User: The target is a DUF2480 family protein from a Saprospirales bacterium.

Target sequence: MNTEKTLVNKVAASGLITIDLENFYPKEEWVELDIAEFLFKGLIVKEADFREKVSQKDWSQYAGKHLRIFCSADAIIPPWAYMLISKHAHEQVYSIGFGSKEKLIEKLMLKNMEQHLMDNDYRDKRILIKGCSTVKTPEEVYFAITAALLPICKSLMYGEACSNVPIYKQPIRRKVKN

Starting minibinder, 76 residues: GAEAERRRKQRKLRAKLETMKLKDVKFLERLYEEELRRLRRAGKGQEAKIAIREMQLETTRQVIAEKEANGETVDQ

Here is the predicted structure of the unmutated complex.
């Protein structure tokens, strides 16, 4: 084993804080709802009809889950319709969003990352970013966590404690004299 | 291709409209007209959606004309 590599690994391991991006990955079950089921004749959002169908739906089937909303119909959906759906789902679901599952996973990971950074102080820390091991990390998560940490961290690396890629190291600062 | 898929969507739309009351088909016509006005004012980037709404509006107007020719009124 190379002595220089061994010394670097010991120093990194002794002072390194790992942020594992997989901890931000949404862990609850996914379910989908096609809002075309709320359309009159599969074509039109008619307010009274839409409200009735939404109010009669059993939202408890989505309890504690990630609810992905989409619309399979080429219909005009007024913005208030999404608000009404969100209102009815609010107390049941873990999360709700419109669009692709990939887009929603990215949004959730960014939210969880932001909350984690609010709850933990990484100022002046040496940080190792570990990517997701079982799923693909959305590229935007790497940009966002780097942007959040660069202003405050001592150093930033990617990978594993003993095999990593340096990204940033805080310059040596000269002491300010009063 | 893309032309065949458009025709398939048009046939599906026509079949649904034929089962609907004339008043509801006319309501949908107004919705498509209003949406097209908004999309055309928005300018670039809306061309694909404009094409879809134009097909939907044309089909809706054809069904209205057929229903009226068959004696349907908004009261039915």
């Amino acid at each position: 084993m190379n002595t220089e590599k061994t010394l670097v690994n010991k120093v990194a391991a002794s002072g390194l804080i790992t942020i594992d991006l997989e901890n931000f990955y949404p862990k609850e079950e996914w379910v989908e709802l096609d809002i075309a089921e709320f359309l009159f004749k599969g074509l039109i959002v008619k307010e009274a009809d839409f409200r009735e169908k939404v109010s009669q739906k059993d939202w408890s089937q989505y309890a504690g889950k990630h609810l992905r909303i989409f619309c399979s119909a080429d219909a005009i959906i007024p913005p208030w319709a999404y608000m009404l759906i969100s209102k009815h789902a609010h107390e049941q679901v873990y999360s709700i969003g419109f669009g692709s599952k990939e887009k929603l996973i990215e949004k959730l990971m960014l939210k969880n990352m932001e909350q984690h950074l609010m709850d933990n102080d990484y100022r002046d820390k040496r940080i190792l970013i570990k990517g997701c091991s079982t799923v693909k990390t959305p590229e935007e998560v790497y940009f966002a966590i780097t942007a959040a940490l660069l202003p405050i961290c001592k150093s930033l690396m990617y990978g594993e404690a003993c095999s990593n890629v340096p990204i940033y190291k805080q310059p040596i600062r000269r002491k300010v004299k009063n | 291709g893309a032309e065949a898929e458009r025709r398939r969507k048009q046939r599906k739309l026509r079949a649904k409209l034929e089962t609907m009351k004339l008043k509801d088909v006319k309501f949908l016509e107004r919705l498509y007209e209003e949406e097209l006005r908004r999309l055309r004012r928005a300018g670039k980037g809306q061309e694909a959606k404009i094409a879809i709404r134009e097909m939907q509006l044309e089909t809706t107007r054809q069904v209205i004309a057929e229903k009226e020719a068959n004696g349907e009124t908004v009261d039915q």

Where is the site?

Expert: It lies mostly in the target's loops, where hydrophobic Phe40, Leu43, Ile44 and Ile76 mix with charged Lys41, Lys46 and Asp74. The structures are computed, and every statement about binding is a prediction from the modeled interface, not a measurement.

User: Each step mutates the incumbent, the best binder so far. What about lysine 16 to tyrosine?

Expert: Lys16, in helix 1, rests against the target's Leu43. The mutation comes out far behind in the prediction. No reliable pose emerges, but a rigid ring may fit poorly where a flexible chain lay.

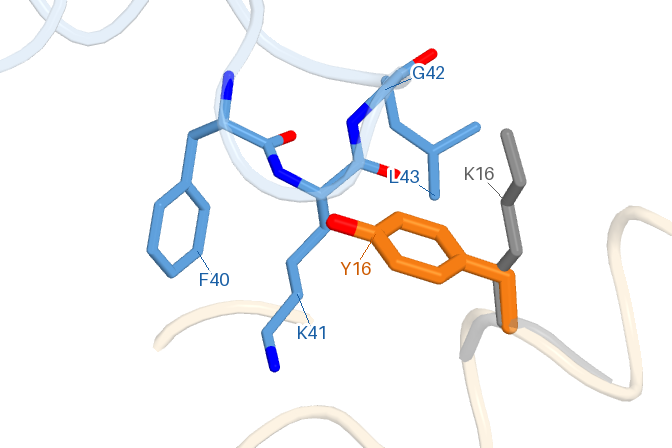
Lysine 16 to tyrosine, overlaid on the earlier pose, with the old side chain gray, the new one orange and target residues, including Lys41 and Leu43, blue. Here and below, any dashes link polar atoms that lie close in one sampled model; a bond that most other predictions lack is treated as absent in the text.

User: And methionine 20 to glutamine, leucine 31 to proline and arginine 53 to methionine?

Expert: Met20, in a loop, touches target Lys41, while Leu31 in helix 2 grazes Ile44 and Ile76. Arg53, in helix 3, meets target Ile76 and hydrogen-bonds to Asp74's backbone. Predicted binding is greatly reduced. The pose is uncertain; proline may disrupt helix 2, though its effect isn't isolated.

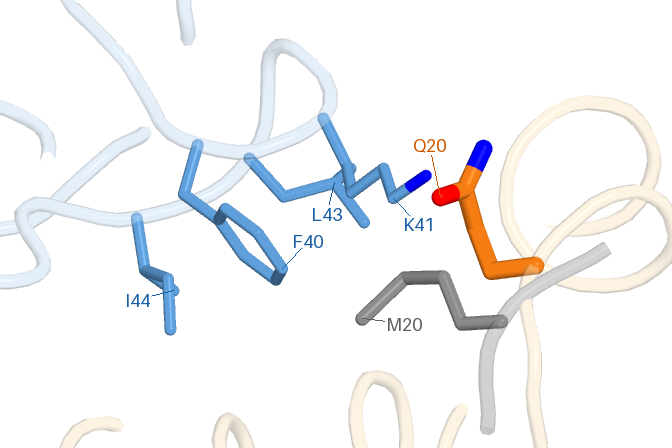
Methionine 20 to glutamine, with target Phe40, Lys41, Leu43 and Ile44.

User: What does leucine do in helix 3, with isoleucine 52 to leucine?

Expert: Ile52 lies against target Asp74. The mutation is predicted to be helpful and is carried forward. Leu52 touches the same residue, so the contacts don't explain the gain, though leucine generally suits helices better.

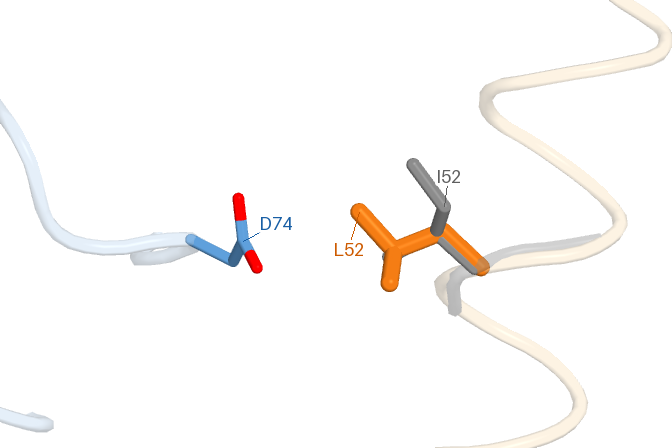
Isoleucine 52 to leucine beside target Asp74.

User: How about phenylalanine 27 to tryptophan, tyrosine 32 to lysine and glutamate 35 to valine?

Expert: All sit in helix 2, with Phe27 against target Ile44 and the others against Ile76. This step falls far behind in the prediction. It yields no dependable pose; reshaping so much of one helix may spoil its fit to those isoleucines.

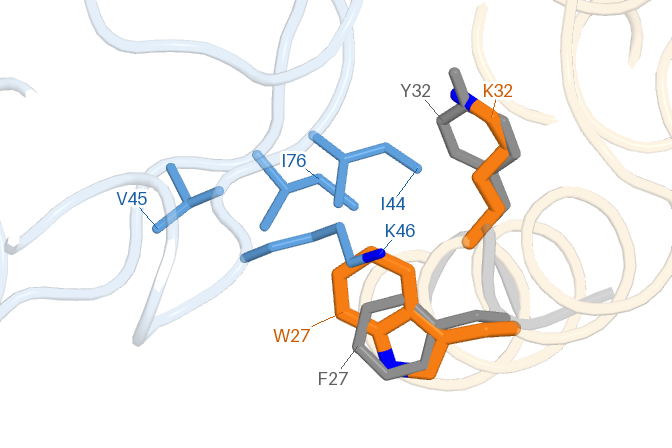
Phenylalanine 27 to tryptophan and tyrosine 32 to lysine, overlaid on the earlier pose near target Ile44 and Ile76.

User: What about leucine 28 to tryptophan, leucine 52 to lysine and arginine 53 to isoleucine?

Expert: Leu28 in helix 2 contacts target Ile44, Leu52 contacts Asp74, and Arg53 reaches Asp74 and Ile76. The combination is predicted to be very harmful. The binder can't be placed with confidence, so crowding by tryptophan is only a guess.

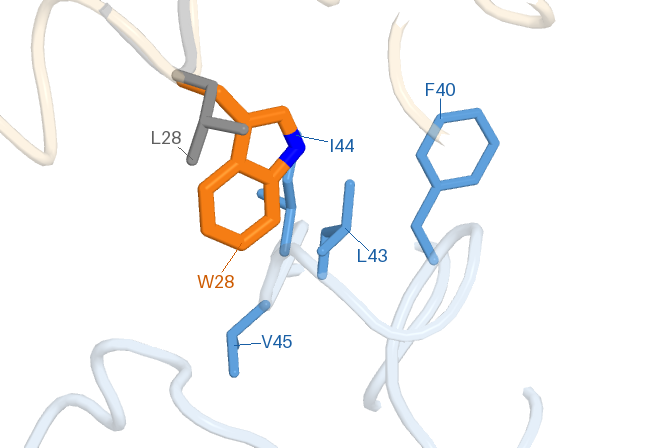
Leucine 28 to tryptophan, overlaid on the earlier pose near target Phe40, Leu43 and Ile44.

User: And glutamate 35 to leucine, lysine 49 to glutamate and arginine 53 to alanine?

Expert: Glu35 and Arg53 touch target Ile76, and Arg53 also bonds to Asp74's backbone. Lys49, in helix 3, has no lasting contact. Predicted binding is improved, making this the incumbent.

The pose shifts: Leu35 covers target Ile44 and Ile76, Glu49 meets Ile76, and Ala53 only brushes it. The binder's Asp24 switches its salt bridge from target Lys46 to Lys41 and leaves Phe40, which Phe27 now touches. Binder Lys9 loses its salt bridge to target Asp74 but stays against it. Leucine plausibly suits the hydrophobic patch better than glutamate, though no single mutation can take the credit.

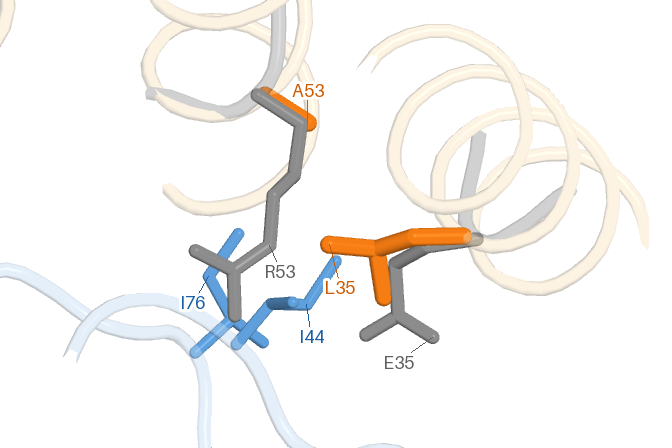
Glutamate 35 to leucine and arginine 53 to alanine near target Ile44 and Ile76, with the old binder overlaid on the new pose.

User: What happens with methionine 20 to glutamine, leucine 31 to phenylalanine and glutamine 56 to tyrosine?

Expert: Met20 touches target Lys41, Leu31 now sits on Phe40 and Ile44, and Gln56 in helix 3 hydrogen-bonds to Asp74's backbone. Predicted binding is sharply reduced.

Tyr56 keeps that bond and adds target Ile76, but Gln20 nearly leaves Lys41 and Phe31 loses Phe40. Binder Leu28 trades Phe40 and Leu43 for Ile44, which Leu35 loses. Poorer hydrophobic coverage is a likely cause.

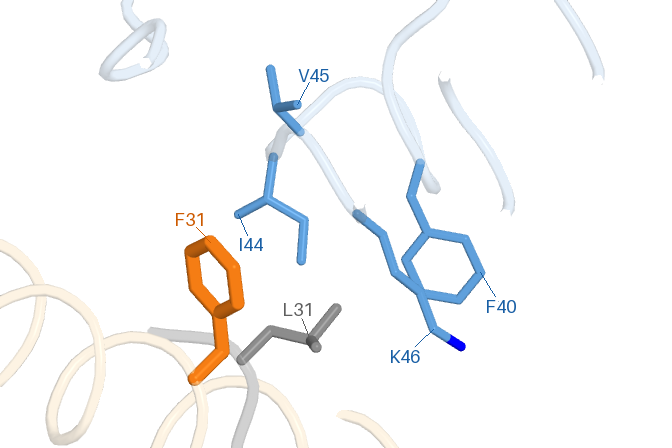
Leucine 31 to phenylalanine, with target Phe40, Ile44 and Lys46.

User: And lysine 12 to asparagine, leucine 31 to glutamate and glutamate 49 to tyrosine?

Expert: Lys12 in helix 1 skims target Ser72 and Asp74, Leu31 covers Phe40 and Ile44, and Glu49 touches Ile76. The variant comes out far behind in the prediction.

Asn12 grazes target Asp74, Tyr49 keeps Ile76, and Glu31 forms a salt bridge with Lys46, which probably can't repay the lost hydrophobic packing. Binder Leu39 also leaves Ile76, and Lys16 loses a hydrogen bond to target Lys41's backbone.

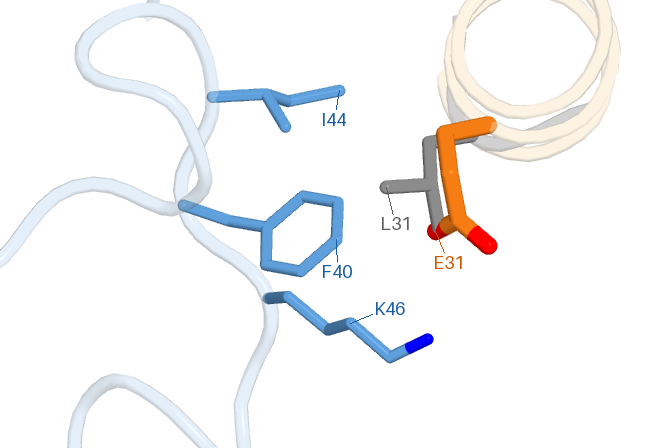
Leucine 31 to glutamate, with target Phe40, Ile44 and Lys46.

User: What about lysine 12 to alanine, lysine 16 to arginine and alanine 69 to arginine?

Expert: Lys12 is marginal, Lys16 contacts target Leu43 and Lys41's backbone, and Ala69 in helix 3 has no stable partner. Predicted binding is essentially unchanged, so the incumbent stays. Arg16, also long and positive, preserves lysine's contacts, while Ala12 and Arg69 make no lasting ones.

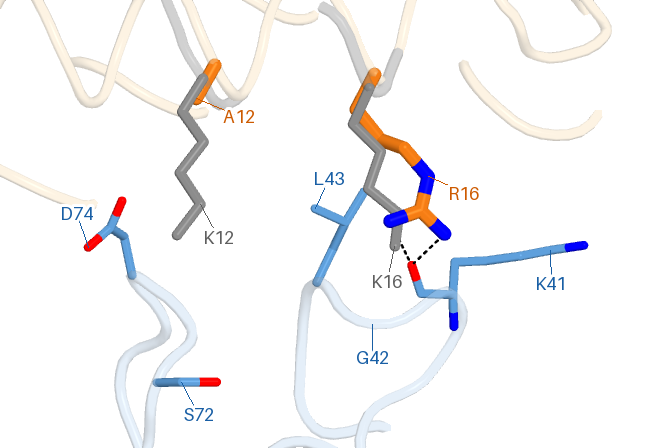
Lysine 16 to arginine and lysine 12 to alanine, with target Lys41, Leu43, Ser72 and Asp74.

User: And the binder's glutamine 46 to methionine?

Expert: This loop residue has no regular contact with the target. The mutation is predicted to be harmless, but brings no clear gain and isn't kept. Methionine finds no partner either, which probably explains it.

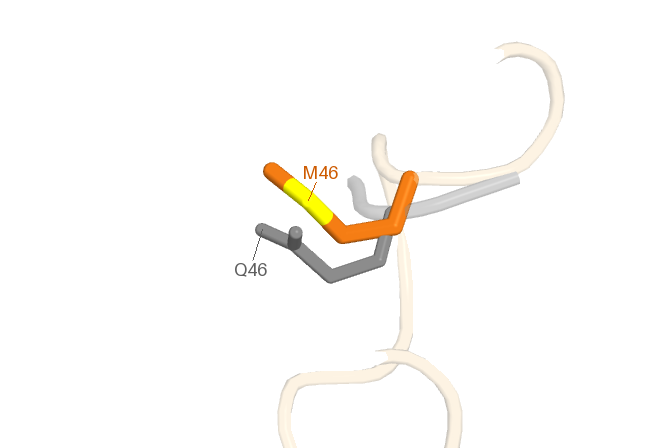
Glutamine 46 to methionine, with no target residue near enough to draw.

User: How do lysine 16 to isoleucine, leucine 31 to glutamine and tyrosine 32 to valine fare?

Expert: Lys16 meets target Lys41 and Leu43, Leu31 covers Phe40 and Ile44, and Tyr32 now touches Ile44. Together the mutations are predicted to be very harmful. There is no trustworthy pose, but a polar residue at 31 and beta-branched residues in helices could both contribute.

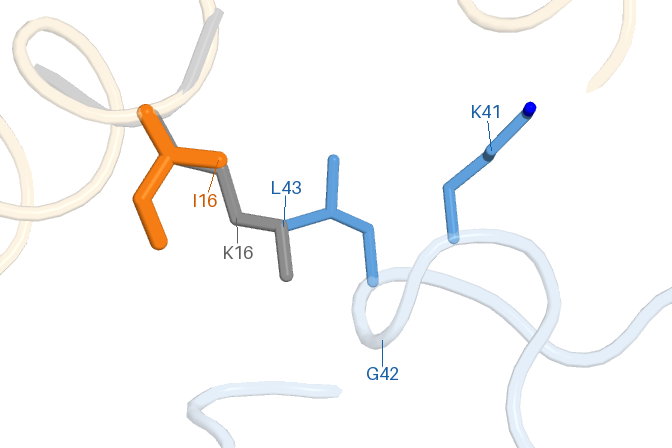
Lysine 16 to isoleucine, overlaid on the earlier pose near target Lys41 and Leu43.

User: What about aspartate 24 to tyrosine, phenylalanine 27 to valine and leucine 52 to glutamine?

Expert: Asp24 in helix 2 pairs with target Lys41, Phe27 lies on Phe40 and Lys46, and Leu52 now rests on Ile76. Predicted binding is greatly reduced.

In a shifted pose, Tyr24 touches target Lys41 without a salt bridge, Val27 retains only Phe40, and Gln52 keeps Ile76 while bonding to Asp74's backbone. The weaker hold on the target's lysines may outweigh that new bond.

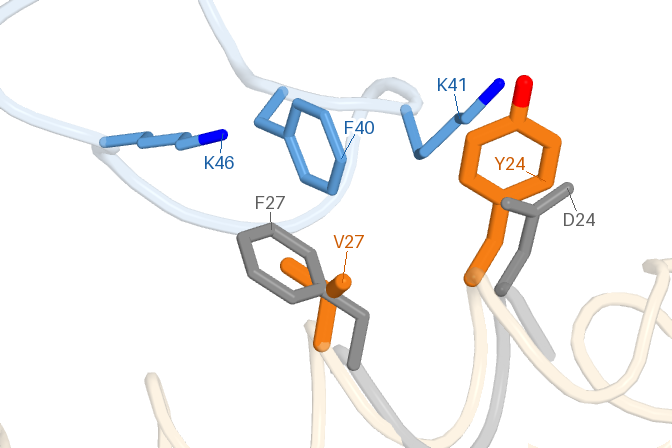
Aspartate 24 to tyrosine and phenylalanine 27 to valine, with target Phe40, Lys41 and Lys46.

User: And lysine 16 to asparagine, phenylalanine 27 to tryptophan and glutamine 56 to tyrosine?

Expert: Lys16 contacts target Lys41 and Leu43, Phe27 contacts Phe40 and Lys46, and Gln56 bonds to Asp74's backbone. This step comes out behind in the prediction.

Trp27 and Tyr56 preserve those contacts, with Tyr56 adding target Ile76, but the shorter Asn16 scarcely reaches Leu43 and loses Lys41. That may matter, as may binder Glu5 approaching the like-charged Asp74, even though Lys12 gains a salt bridge there.

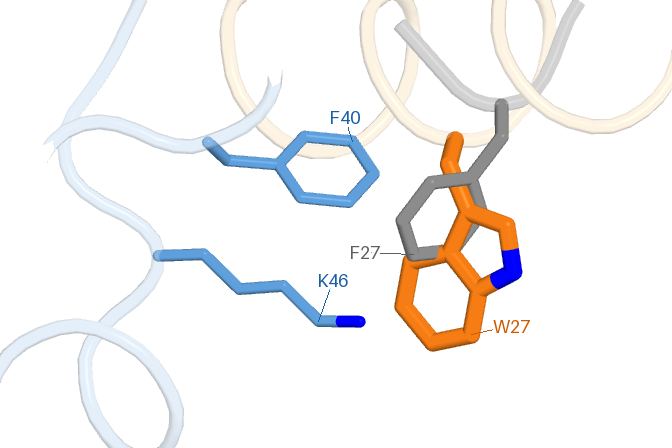
Phenylalanine 27 to tryptophan beside target Phe40 and Lys46.

User: What of aspartate 24 to tyrosine, leucine 35 to isoleucine and alanine 53 to methionine?

Expert: Asp24 pairs with target Lys41, Leu35 spans Ile44 and Ile76, and Ala53 brushes Ile76. The prediction puts this variant far behind. Its pose is unresolved; removing the charge at 24 or adding bulk at 53 might be responsible.

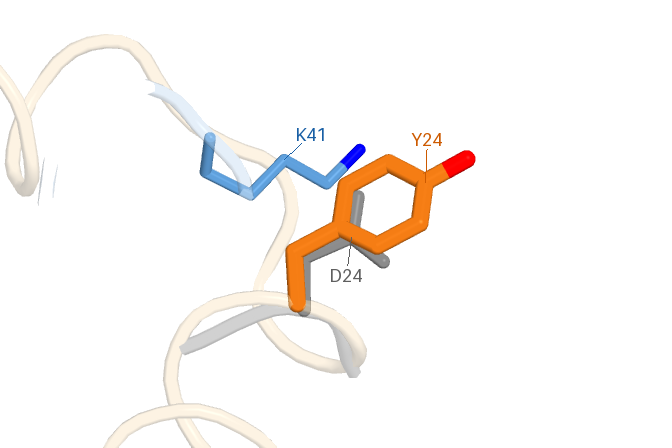
Aspartate 24 to tyrosine, overlaid on the earlier pose near target Lys41.

User: How about leucine 17 to alanine, methionine 20 to leucine and phenylalanine 27 to glutamate?

Expert: Leu17 in helix 1 grazes target Leu43, Met20 touches Lys41, and Phe27 lies on Phe40 and Lys46. The variant comes out ahead in the prediction and becomes the incumbent.

Glu27 keeps target Phe40 and forms a salt bridge with Lys46, Leu20 holds Lys41, and Ala17 has no lasting contact. Binder Arg8 pairs with target Asp74 and Asp24 settles against Phe40 and Lys41, although Lys16 loses its backbone bond. Better charge matching is a plausible reason, but the mutations aren't separated.

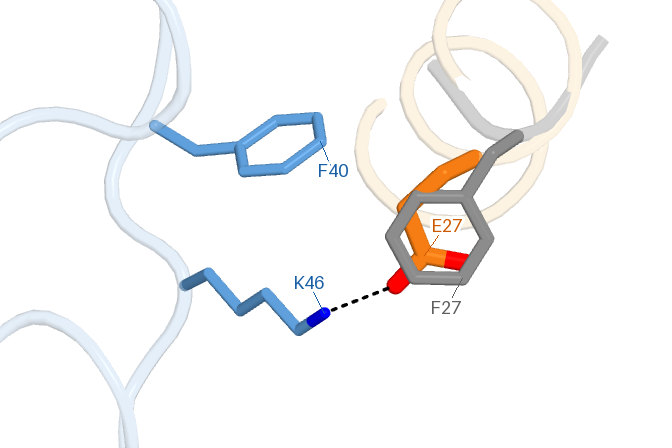
Phenylalanine 27 to glutamate beside target Phe40 and Lys46.

User: And alanine 53 to tryptophan?

Expert: Ala53 only just reaches target Ile76. The mutation is predicted to be very harmful. Trp53 presses against target Asp74, Ala75 and Ile76, while binder Glu49 and Leu52 lose Ile76 and Gln56 loses its hydrogen bond. The large ring appears to displace its neighbors.

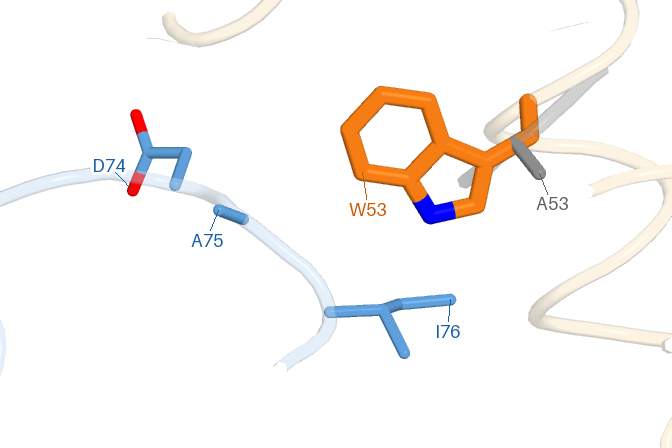
Alanine 53 to tryptophan, with target Asp74, Ala75 and Ile76.

User: Which design is best overall?

Expert: The incumbent, which carries Ala17, Leu20, Glu27, Leu35, Glu49, Leu52 and Ala53. It comes out far ahead of the start in the prediction, with a confidently modeled interface.

Final sequence: GAEAERRRKQRKLRAKAETLKLKDVKELERLYEELLRRLRRAGKGQEAEIALAEMQLETTRQVIAEKEANGETVDQ

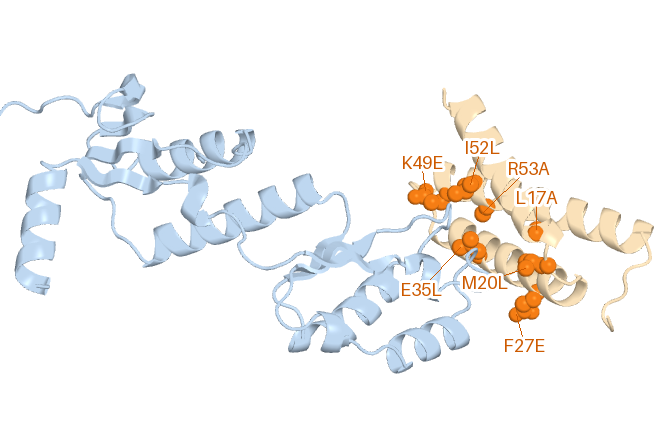
The final complex, with the target pale blue, the binder pale orange and side chains that differ from the start as orange spheres.

User: So what does this target want from a binder?

Expert: The predictions favor a hydrophobic face on helix 2, with Leu28, Leu31, Tyr32 and Leu35 covering target Phe40, Leu43, Ile44 and Ile76. From helix 1, Leu13 and a long positive residue at 16 meet target Leu43. From helix 3, Glu49 and Leu52 meet Ile76, while Gln56 bonds to Asp74's backbone.

Around that core they favor complementary charges: binder Asp24 and Glu27 for target Lys41 and Lys46, and binder Arg8 for target Asp74.

They argue most directly against tyrosine at 16 and tryptophan at 53, where alanine seems to leave its neighbors room. Replacing Leu31 or Asp24 also looks risky, though that evidence comes only from combined mutations.